Mutating an antibody Fv against dCMP deaminase

The target was dCMP deaminase: MKDKFINYYMDVAKRTALLSYAEKLKVGSIIVKEDRIISIGYNGTPSGFDNVAEYVLEDGSLKTKDETIHAEMNAISKLAKSSESGFGAVMFITHSPCIQCSKGIYSSGIKEVYYSQEYRDPSGLKFLEKCGIKVERVL

The starting Fv, with its heavy (HC) and light (LC) chains each numbered sequentially: VH: QVQLVQSGAEVKKPGSSVKVSCKASGYTFTSYAIHWVRQAPGQGLEWIGVIDPSNGDTAYNQKFKGRATITADKSTSTAYMELSSLRSEDTAVYYCARTPLRSRGSDGAGIVWGQGTLVTVSS VL: QIQLTQSPSSLSASVGDRVTITCSASSSILYLYWYQQKPGKAPKAWIYKDSNLASGVPSRFSGSGSGTDYTLTISSLQPEDFATYYCQQDYSLPYTFGGGTKVEIK

All structures and binding effects described here were computed, not measured.

Round 1 tested HC Leu101Phe, HC Ser103Ala and LC Leu93Asn, and the variant was predicted to bind far less strongly than the starting design, which served as the initial reference. Both HC residues had only grazed the target, while LC Leu93 had hydrogen-bonded to target Glu118 through its backbone. The variant could not be placed reliably, and those modest contacts did not explain so large a loss.

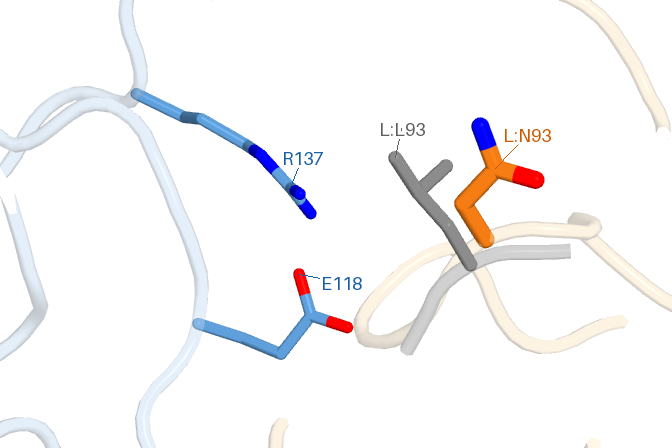
LC Leu93Asn near target Glu118 and Arg137, with the old side chain in gray, the new one in orange and target residues in blue. The close-ups each come from a single predicted structure, whose polar contacts are dashed; only those that persist from model to model count as bonds in the text.

In round 2, the binder carrying HC Arg104Trp and LC Ile29Val was computed to bind better than the reference. HC Arg104 had formed a salt bridge with target Asp3 and contacted Glu136, but also sat beside the target's positively charged Lys134. Tryptophan made no lasting contact, while LC Val29 kept the backbone hydrogen bond to target Lys126. Elsewhere, LC Tyr91 gained a hydrogen bond to target Ser96, and LC Ser28 lost one to target Lys126. Relief of charge repulsion may have contributed, but neither mutation was tested alone. Both were carried forward.

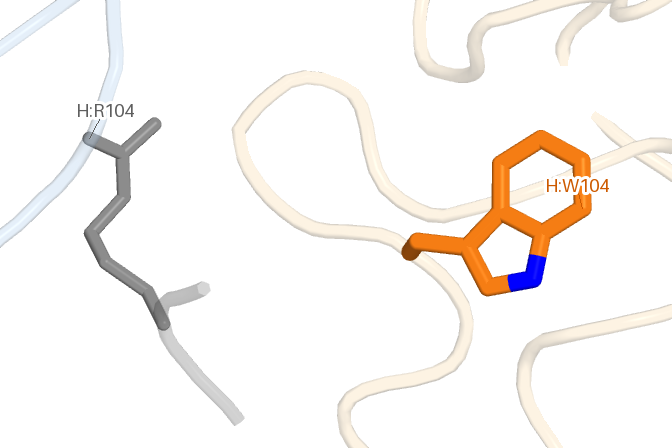
HC Arg104Trp, with the old binder superimposed on the new pose and no target residue near enough to draw.

Following LC Leu30Lys, Tyr91Phe and Tyr95Trp in round 3, the complex showed severely impaired predicted binding, with no trustworthy pose. LC Leu30 had rested against target Pro122, Leu125 and Lys126, where another lysine would plausibly be repelled. LC Tyr91 had hydrogen-bonded to target Ser96 and the backbone of Tyr119 and Arg120, which a phenylalanine side chain cannot do. LC Tyr95 had been peripheral. The reference stayed.

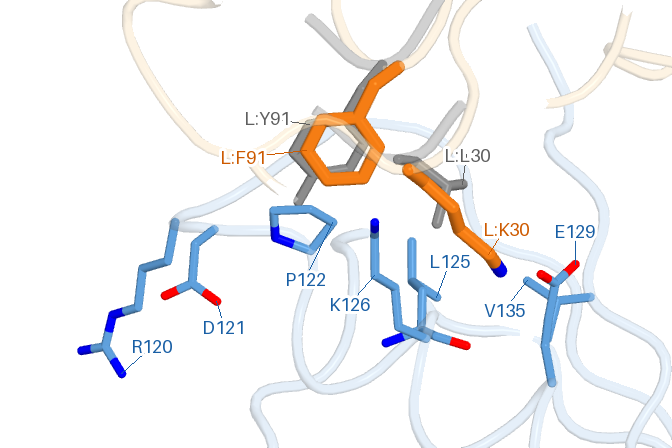
LC Tyr91Phe and Leu30Lys overlaid on the earlier pose, near target Arg120, Pro122, Leu125 and Lys126.

Carrying LC Ser92Leu and Tyr95Leu, the round 4 binder was predicted to bind worse than the reference and was dropped. LC Leu92 still touched target Glu118 but lacked the hydroxyl to hydrogen-bond with it, and LC position 95 lost its faint contacts. The bonds from LC Tyr91 to target Ser96 and LC Leu93 to target Glu118 also disappeared. New HC contacts with target Arg137 and Leu139 apparently did not compensate.

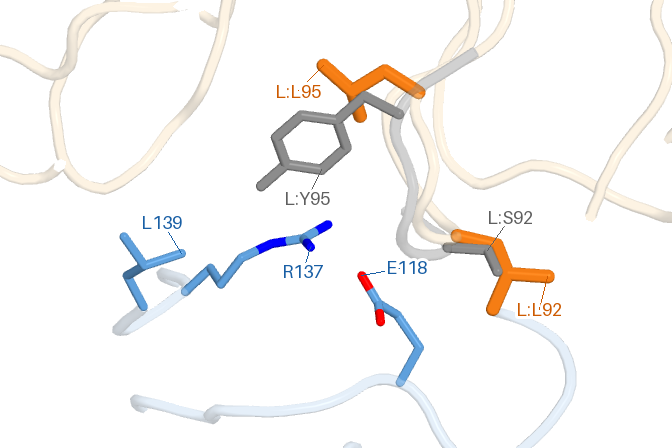
LC Ser92Leu and Tyr95Leu with target Glu118, Arg137 and Leu139.

Engineered into the reference in round 5, HC Asp57Asn, HC Trp104Arg and LC Leu30Tyr tightened predicted binding. HC Asp57 had made no stable contact, whereas asparagine lay against target Leu139 and hydrogen-bonded to its backbone. Nearby in CDR-H2, HC Ser54 and Asn55 gained hydrogen bonds to target Asn7. LC Tyr30 kept leucine's packing and extended to target Glu129, adding a hydrogen bond. HC Arg104 returned beside target Lys134, so that repulsion was evidently tolerable. The new polar contacts were a likely source of the gain, though no single mutation could be credited. This variant became the reference.

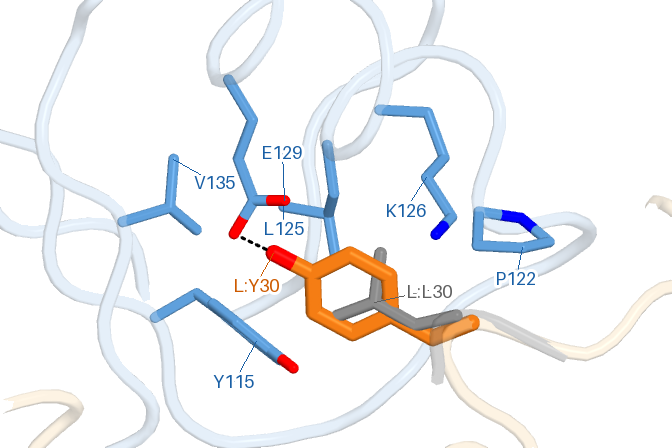
LC Leu30Tyr among target Pro122, Leu125, Lys126 and Glu129.

Round 6 assessed HC Asn57Asp with LC Tyr91Phe and Ser92Leu, and the modelled variant bound far less strongly than the reference. The pose moved: HC Asp57 traded target Leu139 for a salt bridge with Lys14, and the hydrogen bonds to target Asn7 vanished. LC Phe91 and Leu92 left target Glu118 for the area around Leu125, losing their hydrogen bonds. The salt bridge seemed a poor exchange for that network, and nothing was kept.

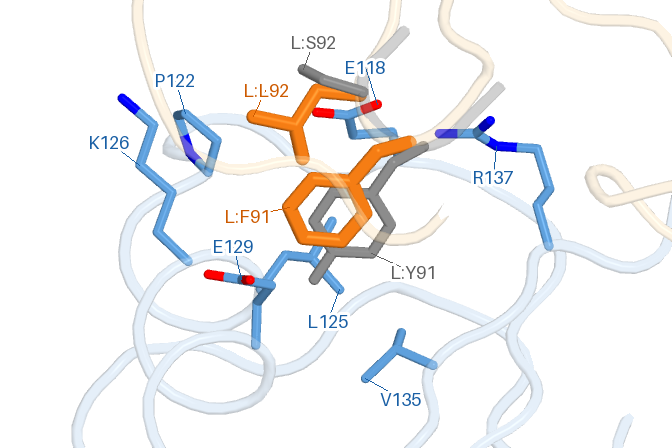
LC Tyr91Phe and Ser92Leu near target Glu118, Pro122, Leu125 and Glu129, with the old binder superimposed on the new pose.

Computationally, the round 7 binder with HC Val50Trp and Arg102His compared very unfavorably with the reference. HC Arg102 had paired with target Asp3 while lying against Ile6 and Glu136. The shorter, mostly neutral histidine contacted target Arg137 and Val138 instead. HC Trp50 still touched target Leu139, but the binder shifted and HC Asn55 lost target Asn7. The missing salt bridge, the added bulk or both could have been responsible, and the pair was discarded.

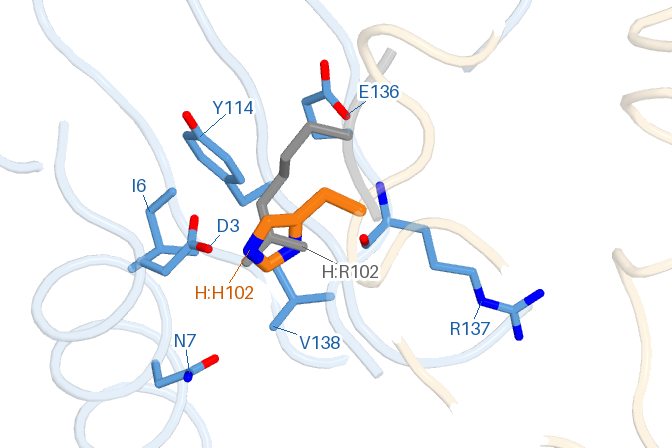
HC Arg102His with target Asp3, Ile6, Glu136, Arg137 and Val138.

After HC Ser54Lys and LC Tyr31Gly in round 8, predicted binding fell sharply. HC Lys54 formed a salt bridge with target Asp3, but neither it nor HC Asn55 retained a hydrogen bond to target Asn7. Glycine removed the LC side chain that had bonded to target Glu129. Again, a new charge pair apparently could not replace well-placed hydrogen bonds, and the reference stood.

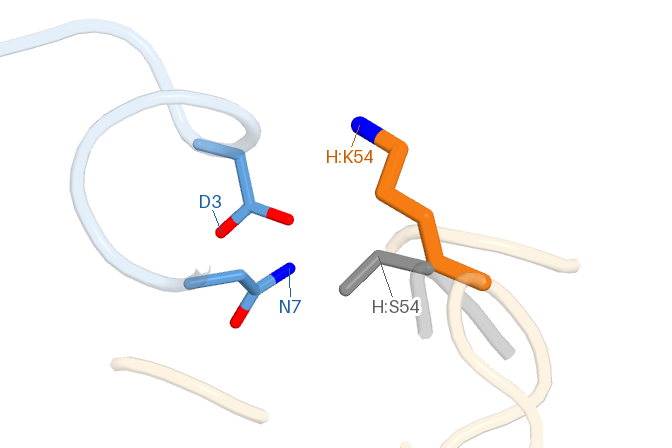
HC Ser54Lys beside target Asp3 and Asn7.

With HC Thr58Leu, LC Tyr91Lys and LC Ser92His, the round 9 binder was expected to bind far worse than the reference and was set aside. HC Thr58 had only brushed target Leu139, whereas LC Tyr91 and Ser92 had gripped the target loop from Glu118 to Pro122. That made the LC mutations the likelier cause, but there was no dependable pose to inspect.

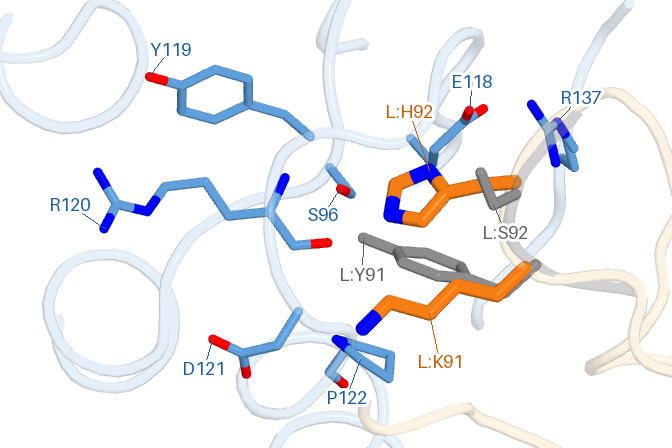
LC Tyr91Lys and Ser92His overlaid on the earlier pose, with target Ser96, Glu118 through Pro122, and Arg137.

Introduced in round 10, HC Arg104Leu and LC Tyr91Val greatly loosened predicted binding. HC Leu104 removed the positive charge near target Lys134 but only skimmed Tyr115. Of tyrosine's extensive contacts, LC Val91 retained just the packing against target Glu118, probably being too short and nonpolar to engage the rest of the loop. Neither mutation was kept.

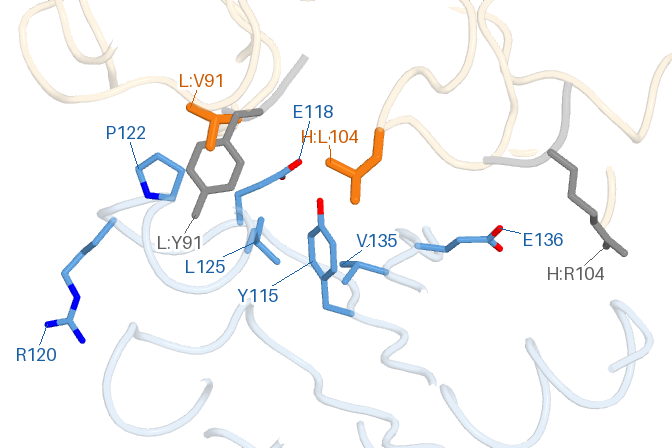
LC Tyr91Val and HC Arg104Leu with target Tyr115, Glu118, Pro122 and Glu136.

Round 11 examined LC Tyr91Arg and Tyr95Ile, and the variant was predicted to bind much less strongly than the reference. LC Arg91 kept only the backbone hydrogen bond to target Arg137, and LC Ile95 lost a marginal contact with that residue. LC Ser28 and Tyr30 also came away from target Pro122. A flexible, charged side chain seemed a poor substitute for the ring at LC position 91, and the reference was unchanged.

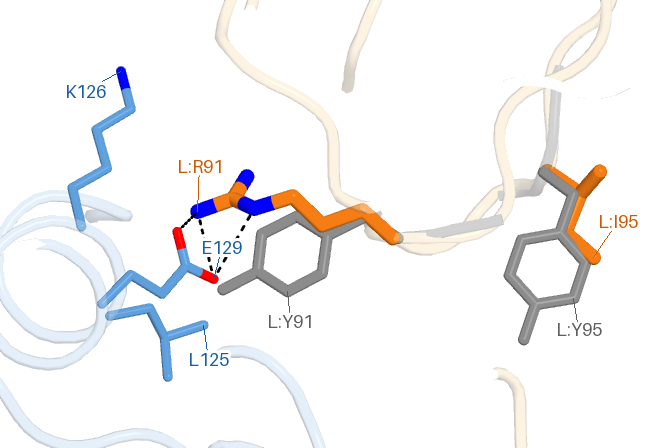
LC Tyr91Arg and Tyr95Ile with target Leu125, Lys126 and Glu129, the old binder superimposed on the new pose.

In round 12, the binder carrying LC Tyr91His and Leu93Val was computed to bind comparably to the reference, which it did not replace. Histidine made fewer contacts than tyrosine but still met target Pro122 and hydrogen-bonded to the Arg120 backbone. LC Val93 preserved the backbone bond to target Glu118. A polar ring may therefore suffice at LC position 91, although new HC hydrogen bonds to target Tyr115 and Glu136 could have offset losses, including the contact between LC Tyr30 and target Glu129.

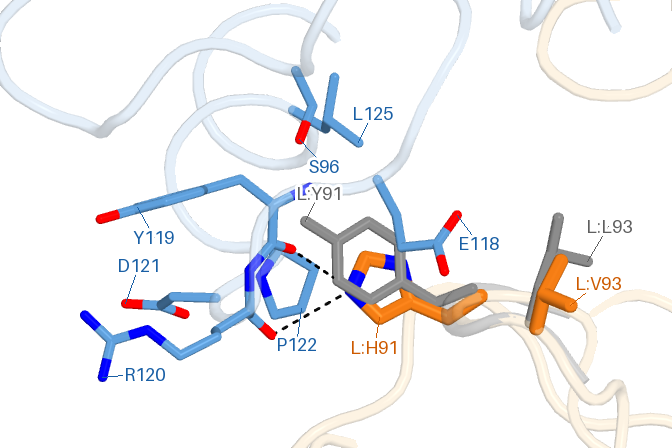
LC Tyr91His and Leu93Val near target Ser96, Glu118, Arg120 and Pro122.

Following HC Ser54Thr and LC Val29Asn in round 13, the complex showed improved predicted binding. Threonine kept serine's hydrogen bond to target Asn7 and added packing against Asp3, plausibly through its extra methyl group. LC Val29 had by then scarcely reached target Pro122, whereas asparagine restored the backbone bond to target Lys126, perhaps by adjusting the loop's shape. LC Tyr31 also regained packing against target Glu129. Both mutations entered the reference, their separate contributions unknown.

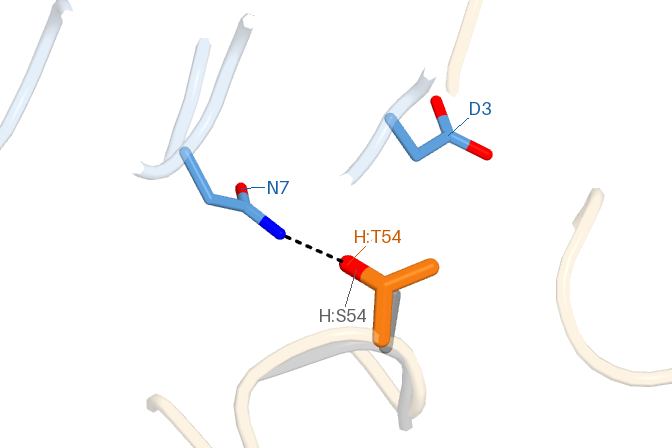
HC Ser54Thr beside target Asp3 and Asn7.

Carrying HC Thr58Ala and LC Tyr30Phe, the round 14 binder was predicted to bind about as well as the reference, which was retained. Alanine gave up only a slight touch on target Leu139. Phenylalanine lost the hydrogen bond to target Glu129 but kept the packing and added Val135, while HC Asn55 gained a bond to the target Leu139 backbone. The hydroxyl at LC position 30 thus appeared dispensable.

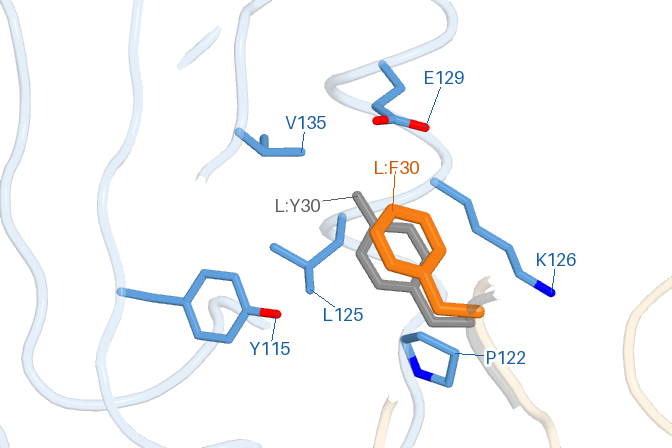
LC Tyr30Phe among target Pro122, Leu125, Lys126, Glu129 and Val135.

The best design overall came from round 13 and was predicted to bind far better than the start, from which it differed by HC Ser54Thr, HC Asp57Asn, LC Ile29Asn and LC Leu30Tyr.

Its sequence: VH: QVQLVQSGAEVKKPGSSVKVSCKASGYTFTSYAIHWVRQAPGQGLEWIGVIDPTNGNTAYNQKFKGRATITADKSTSTAYMELSSLRSEDTAVYYCARTPLRSRGSDGAGIVWGQGTLVTVSS VL: QIQLTQSPSSLSASVGDRVTITCSASSSNYYLYWYQQKPGKAPKAWIYKDSNLASGVPSRFSGSGSGTDYTLTISSLQPEDFATYYCQQDYSLPYTFGGGTKVEIK

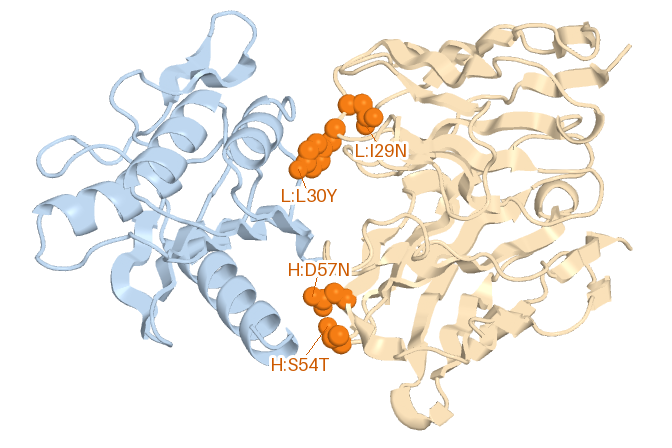
The whole final complex, with the target in pale blue, the binder in pale orange and side chains changed from the start as orange spheres.

Against this target, the predictions favored a hydrogen-bonding ring at LC position 91 to engage the target loop from Glu118 to Pro122. Tyrosine made the fullest contacts and histidine was tolerated in one combination, with a small hydroxyl at LC position 92 reaching target Glu118. Along the target helix bearing Leu125, Lys126 and Glu129, they favored an aromatic at LC position 30, flanked by LC Asn29 and Tyr31. On the HC, they favored neutral polar residues at positions 54, 55 and 57 for target Asn7 and the Leu139 backbone, plus arginine at position 102 for target Asp3.

The changes to avoid, all seen only in combinations, were nonpolar or positively charged replacements at LC position 91, larger residues at LC position 92 or HC position 50, lysine at LC position 30 or HC position 54, and removal of LC Tyr31 or HC Arg102. Variants that gained a salt bridge while losing the hydrogen bonds to target Asn7 were predicted to bind far worse.